The target is a tetratricopeptide repeat-containing protein from Nannocystis.

Target sequence: MSDAPALVSATLAQLYMQQDHLEQARRVVARVLAADPLHGHALALADRLAQRSRARLYAAFQPGRGVVVRWHDAPPDPALHLILAVFRAVPALPGRTSTWITSTRCRAEAGEHTFPIAGGPRPSPASASLCLARLAADGLQVLAVHEAISWPPPPGP

Starting binder sequence: VKRARYDPENQRTEVELIVDDDVDPDDVDFVLPKGDTPAGRQFVELARERLREYLERQRRLRRLRQ

Co-folded model of the target and the binder:
């Protein structure tokens, strides 16, 4: 029985990456991490795949709306999500930070999504971290990372 | 206050917690909405790193004001 490529390994994923077969590489990495979530080689390859992702994220905070995200060149994977983490001071609790992490499905290879952010015309100072990731039962794979988004911009010193 | 919510209809995860500004991010116990899974642990580690970056920036800004 020649079940050629029944072998699932980090080495196979690395070979796919060398051939620029990034989706195949991601699938193999996911299967390795599903069996061994702390597999060092597979985690390293996952990080390299995220750096080599063709997916692009563009995001900005728009007062009165929230964090508006646009993306393109996402792979056709039904497990893709936008993941947003928002950190802000809590006005009623001095010395405390609110941490809010949310996700939404990325249902197309390109699109736009708005994460609603309360705050009216002068929202509380906050910082947001955004990424595009595959979030499935077999693991999380980051495909693209957006730089941090702050609002309102901090005043100078 | 800690909250974790999973919306299966939209496959949407939401986690909310409030931490002290001087917390050590390594000591934060993030709630995992779907139990202890490889994806959940990696999600938490991503969240922890982003929190660390934010808190360090806040400490730096506080020192500059003094």
């Amino acid at each position: 029985m020649s079940d050629a490529p029944a072998l699932v390994s980090a080495t196979l994923a690395q070979l796919y990456m060398q051939q620029d077969h990034l989706e195949q590489a991601r699938r193999v990495v996911a299967r390795v991490l599903a069996a061994d979530p702390l597999h060092g080689h597979a985690l390293a390859l996952a990080d390299r795949l995220a750096q080599r992702s063709r997916a692009r994220l563009y995001a900005a905070f728009q007062p009165g709306r929230g964090v508006v995200v646009r993306w393109h060149d996402a792979p056709p994977d039904p497990a893709l999500h936008l993941i947003l983490a928002v950190f802000r001071a809590v006005p009623a609790l001095p010395g405390r930070t609110s941490t809010w992490i949310t996700s939404t499905r990325c249902r197309a290879e390109a699109g736009e999504h708005t994460f609603p952010i309360a705050g009216g015309p002068r929202p509380s100072p906050a910082s947001a971290s955004l990424c595009l990731a595959r979030l499935a039962a077999d693991g999380l794979q980051v495909l693209a990372v957006h730089e941090a988004i702050s609002w309102p911009p901090p005043p100078g010193p | 206050v800690k909250r974790a919510r999973y919306d299966p209809e939209n496959q949407r995860t939401e986690v909310e917690l409030i931490v002290d500004d001087d917390v050590d991010p390594d000591d934060v116990d993030f709630v995992l909405p779907k139990g202890d899974t490889p994806a959940g642990r990696q999600f938490v580690e991503l969240a922890r790193e982003r929190l660390r970056e934010y808190l360090e920036r806040q400490r730096r800004l506080r020192r500059l004001r003094q």

All structures and binding effects described here are computed predictions, not laboratory measurements.

## Mutant 1: E14R

Q: What does E14R, a charge reversal on the binder's second strand, do?

A: It is computed to be unfavorable. Glutamate rests against target W100 and hydrogen-bonds to it. Arginine touches target W100 and T102 but loses the bond, which probably explains the cost. The starting design remains the parent sequence.

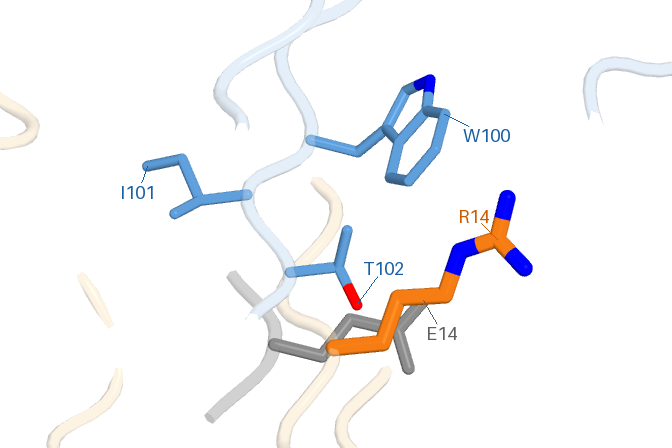
E14R, with the old side chain gray, the new one orange, and target W100, I101 and T102 blue. Throughout, dashed lines are the polar contacts of just the one model drawn; the text counts only contacts that most of the models share.

## Mutant 2: E14M+E16Y+L17S+R57Q

Q: How does E14M+E16Y+L17S+R57Q, spanning strand and helix, fare?

A: The set is computed to be unfavorable, and the mutant cannot be placed reliably. In the parent sequence, binder E14 bonds to target W100, L17 pairs with target T99, and R57 bonds to target S150, while E16 only grazes the surface. No single substitution can be blamed.

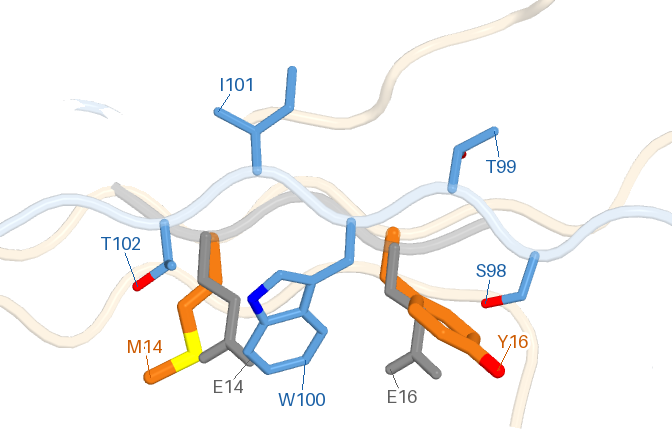
E14M and E16Y beside target residues S98 through T102.

## Mutant 3: R41K

Q: Does R41K, a conservative swap on the helix, matter?

A: The computed effect is neutral, so the parent sequence stays. Arginine only brushes target P37, and lysine finds no lasting partner, suggesting there is little to lose.

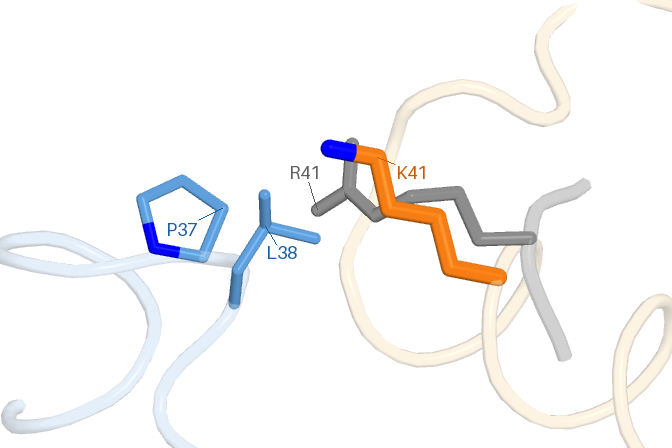
R41K near target P37 and L38.

## Mutant 4: Q42E

Q: What happens one position along the helix, with Q42E?

A: This substitution is computed to be unfavorable. Glutamine lies against target L140, whereas glutamate keeps no stable contact. A negative charge probably suits that nonpolar neighbor less than a neutral amide does.

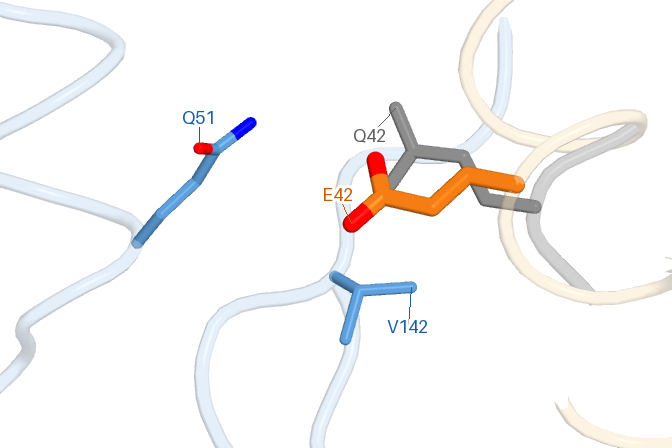
Q42E with target Q51 and V142.

## Mutant 5: R12K+E16D+R50Q+L55E

Q: What comes of altering strand and helix with R12K+E16D+R50Q+L55E?

A: The combination is computed to be strongly unfavorable, leaving no dependable binding arrangement. Beforehand, binder R12 bonds to target T102, and R50 meets target F87 and S129; binder E16 and L55 hardly reach the target. Lost contacts or a disturbed helix could be responsible.

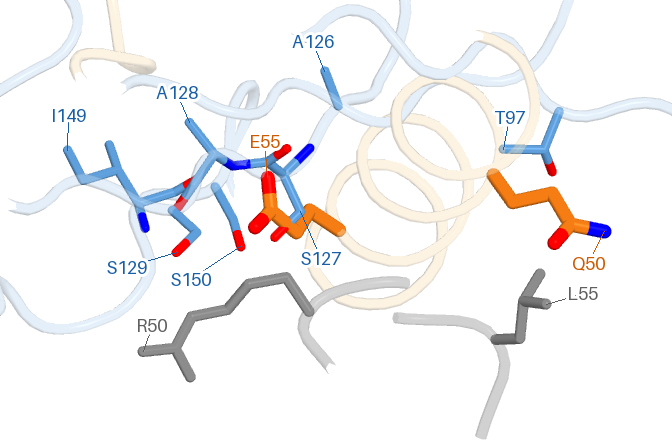
R50Q and L55E, overlaid on the parent's pose, near target T97, S127 and S129.

## Mutant 6: N10Y+P38I+A39N+F43E

Q: How does the binder respond to N10Y+P38I+A39N+F43E, in a loop and the helix?

A: The prediction is about level, and the set is not kept. Binder F43 lies against target I83, I101 and L140; E43 instead meets target I83 and L135 and bonds to S103. Binder I38 reaches target A137, N39 trades target G139 for L135, and Y10 has no firm partner. Gains may offset losses, which include binder E14's bond to target W100.

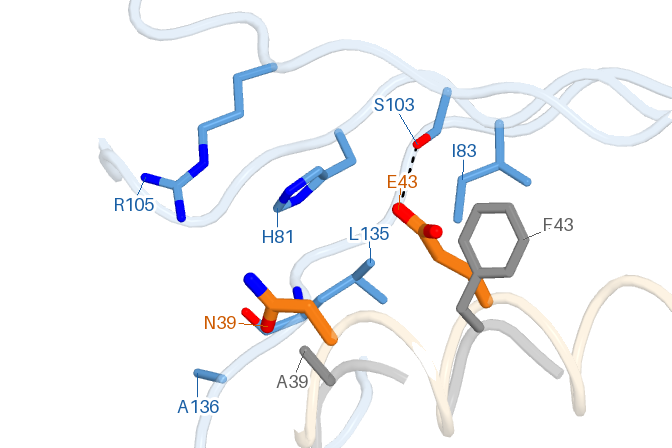
F43E and A39N near target I83, S103 and L135.

## Mutant 7: V19M

Q: What does the longer side chain of V19M do on the strand?

A: It is computed to be highly unfavorable. Valine pairs through its backbone with target T97, while the methionine mutant has no reliable placement. Beta-branched residues favor strands, so valine may help hold the shape that pairing needs.

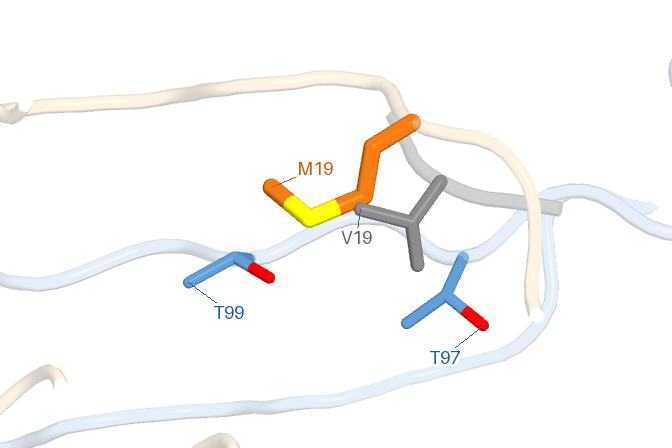
V19M beside target T97 and T99.

## Mutant 8: E14K

Q: How does lysine do on the strand, in E14K?

A: Like arginine, it is computed to be unfavorable. Lysine still leans on target W100 but lacks glutamate's hydrogen bond. Tryptophan's ring NH is a donor, so it probably needs an acceptor that lysine's side chain cannot supply.

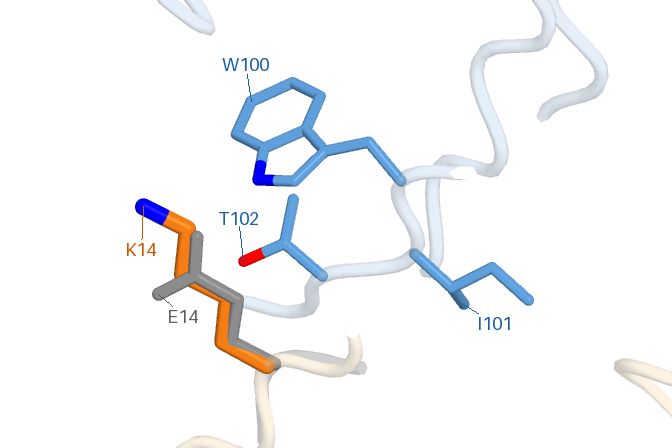
E14K beside target W100, I101 and T102.

## Mutant 9: L17P

Q: What follows when L17P puts proline in the strand?

A: The change is computed to be very unfavorable, with no trustworthy complex. Leucine contacts target T99 through both packing and backbone hydrogen bonding. Proline lacks a backbone NH and restricts the chain, so it likely disrupts strand pairing.

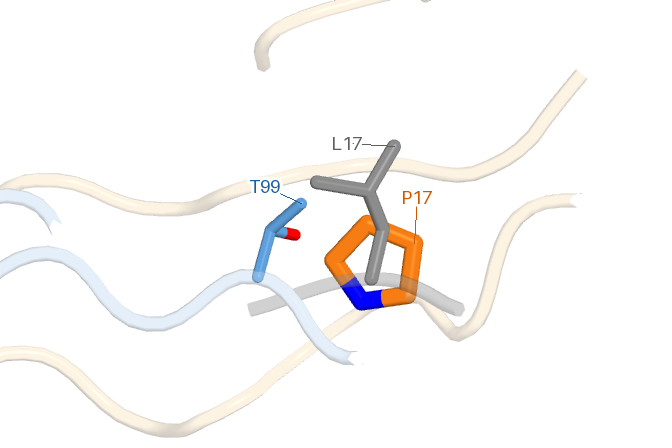
L17P opposite target T99.

## Mutant 10: F43L

Q: What is the effect of trading a ring for a branched chain with F43L on the helix?

A: It is computed to be neutral, and the parent sequence stands. Leucine retains target I83 and L140 but no longer reaches I101. A smaller hydrophobic group appears sufficient.

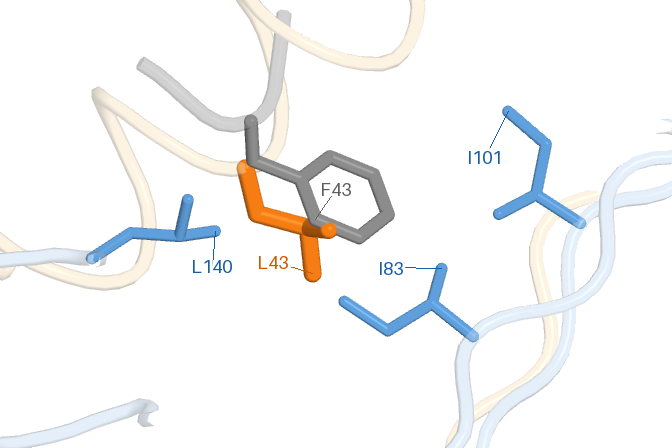
F43L among target I83, I101 and L140.

## Mutant 11: Q42N

Q: How does Q42N, which shortens a helix amide, turn out?

A: It is computed to be favorable and becomes the parent sequence. Asparagine keeps glutamine's contact with target L140, adds G139, and hydrogen-bonds to the backbone of A136. The shorter amide seems better positioned for this bond. Nearby, binder P38 gains target A137 and L46 gains target C131, while A39 leaves target G139 and F43 leaves target L140.

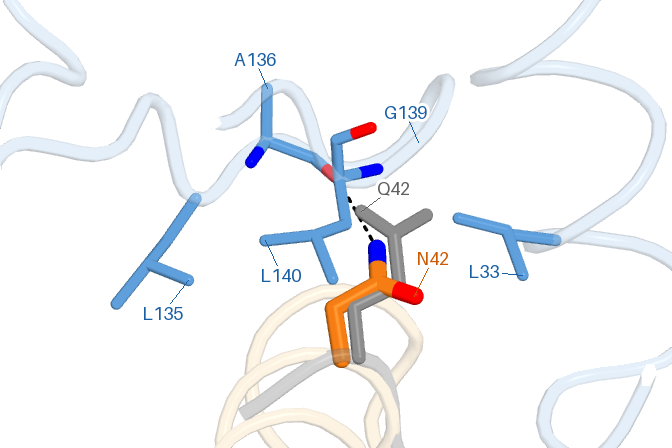
Q42N with target A136, G139 and L140.

## Mutant 12: Q11N+R12L+E14Q+V15F

Q: What results from rewriting the strand with Q11N+R12L+E14Q+V15F?

A: Together these are computed to be unfavorable. Binder positions 11, 12 and 14 lose their hydrogen bonds to target R105, T102 and W100, respectively. Binder L12 touches target S103 and T104, and F15 preserves backbone pairing with target I101. The polar losses plausibly matter, though their shares are unknown.

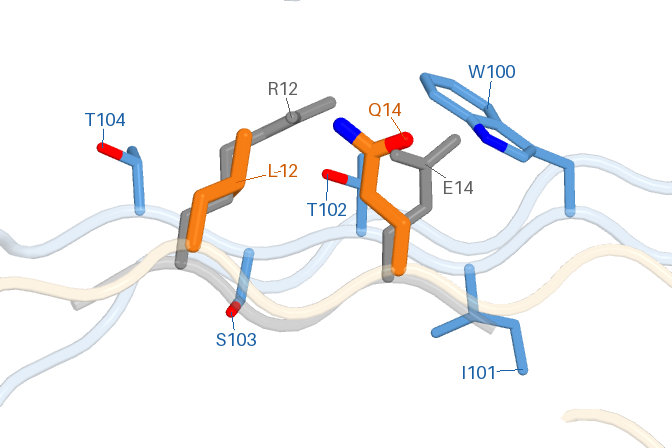
R12L and E14Q along target W100 through T104.

## Mutant 13: V15I+E45I+L51V+Y54V

Q: Where do the beta-branched residues of V15I+E45I+L51V+Y54V, mostly on the helix, lead?

A: The mutant is computed to be unfavorable, which its contacts do not readily explain. Binder I15 stays paired, I45 gains target L33, P37 and L140, and both new valines still reach target F87. Beta-branching may weaken the helix, and some strand packing is also lost.

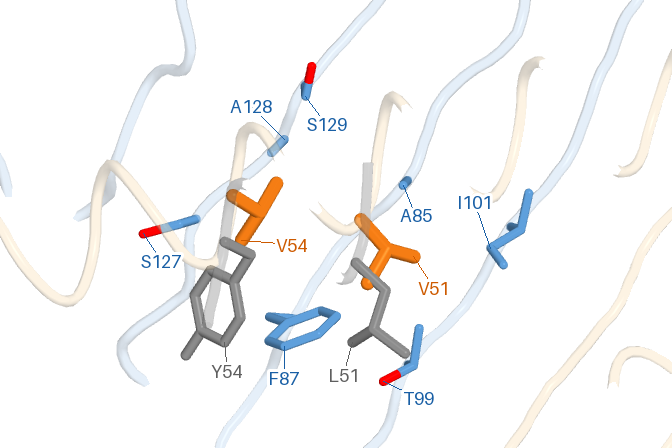
Y54V and L51V near target F87, I101 and S127.

## Mutant 14: R50M

Q: What does removing a helix charge with R50M do?

A: The substitution is computed to be favorable and joins Q42N in the parent sequence. Arginine at this stage only rests on target F87. Methionine settles among target I83, A85, S129 and C131, a largely nonpolar patch that probably prefers a flexible, uncharged chain.

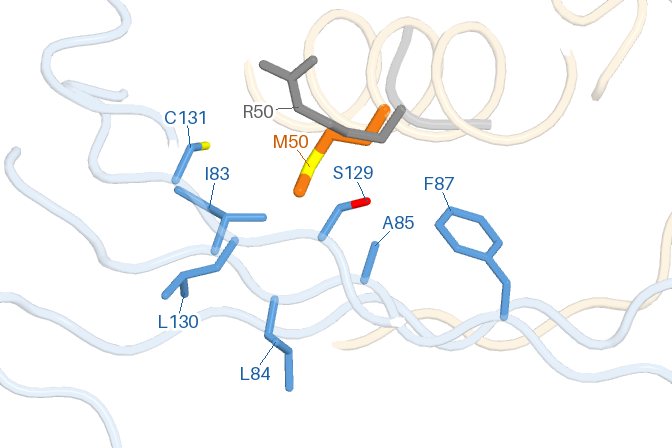
R50M with target I83, A85, F87, S129 and C131.

## Mutant 15: E14Y

Q: How does an aromatic ring fare on the strand, in E14Y?

A: Tyrosine is computed to be unfavorable. It covers target W100 and T102 as glutamate does, but the hydrogen bond to W100 disappears. Once again, packing alone seems unable to replace that bond.

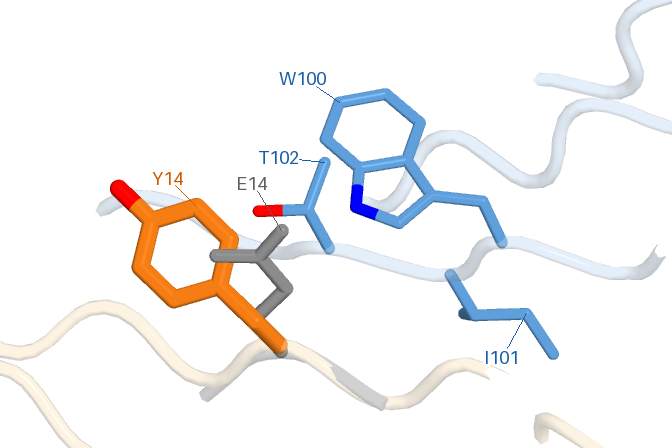
E14Y beside target W100, I101 and T102.

## Mutant 16: K34R+A39Q+R41K+E45R

Q: What happens with K34R+A39Q+R41K+E45R, on the helix and the loop before it?

A: This set is computed to be favorable, and all of it enters the parent sequence. Binder Q39 lies against target A136 and A137, where alanine scarcely reached. Binder R45 keeps glutamate's contact with target L140, R34 and K41 have no regular partners, and N10 gains a bond to target R107. A39Q is a plausible contributor, but is not tested alone.

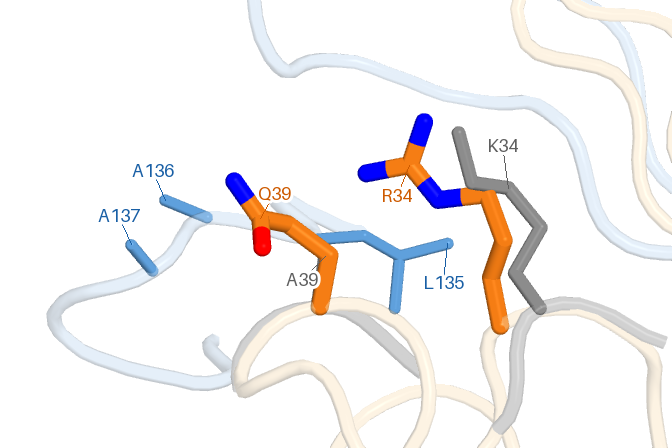
A39Q and K34R, shown with target L135, A136 and A137.

## Mutant 17: L51E

Q: How does the helix take the acidic substitution L51E?

A: It is computed to be severely unfavorable, and no convincing complex emerges. Leucine sits against target F87. Burying a carboxylate beside that ring would probably strip away its water without providing a polar partner.

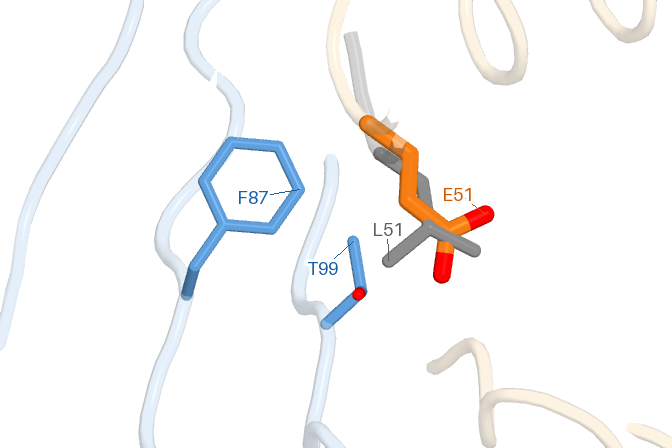
L51E near target F87 and T99.

## Mutant 18: E16T

Q: Does E16T on the strand make a difference?

A: The computed result is essentially unchanged, so it is not adopted. Glutamate now rests on target W100, whereas threonine only skims target T99 and W100. With small gains and losses elsewhere, that packing appears dispensable.

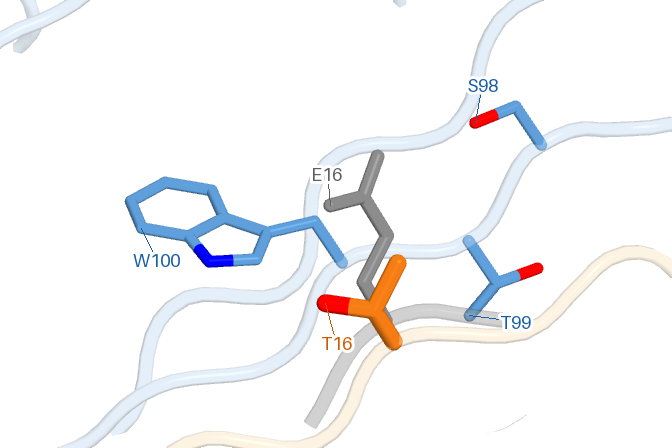
E16T beside target S98, T99 and W100.

## Mutant 19: M50H

Q: What does histidine bring to the helix, in M50H?

A: The swap is computed to be unfavorable. Histidine bonds to target S129 and touches A148, but gives up methionine's contacts with target I83, A85 and C131. Filling the nonpolar patch seems worth more than the added bond.

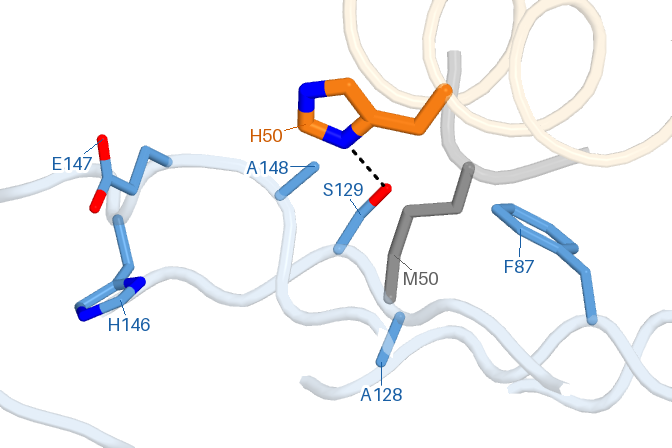
M50H near target F87, S129 and A148.

## What the predictions favor

The best design carries K34R+A39Q+R41K+Q42N+E45R+R50M and is computed to be far more favorable than the start.

Final sequence: VKRARYDPENQRTEVELIVDDDVDPDDVDFVLPRGDTPQGKNFVRLAREMLREYLERQRRLRRLRQ

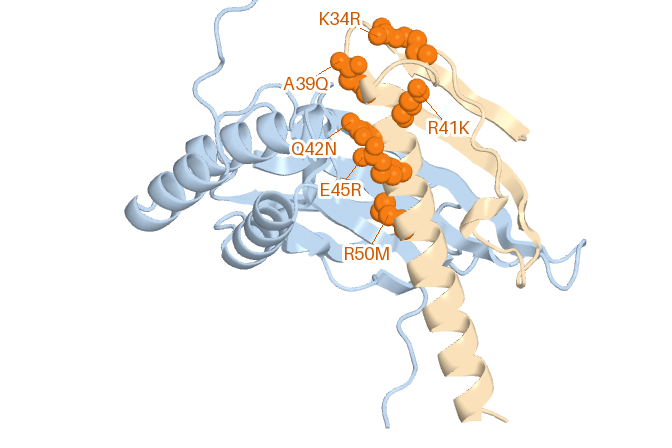
The final complex, with the target pale blue, the binder pale orange and the substituted side chains as orange spheres.

The predictions favor a binder strand whose T13, V15, L17 and V19 pair with the backbone of target S103, I101, T99 and T97. Along it, glutamate is preferred at binder position 14, apparently for its bond to target W100, and binder D20 forms a salt bridge with target R96.

On the binder's helix, they favor a short amide at 42 for the backbone of target A136, methionine at 50 for the patch around target I83, A85 and C131, and leucine at 51 against target F87. Binder positions 16, 41 and 43 tolerate some change. The choices to avoid, by these predictions, are proline at 17, methionine at 19, glutamate at 42 or 51, histidine at 50, and residues at 14 that give up the hydrogen bond.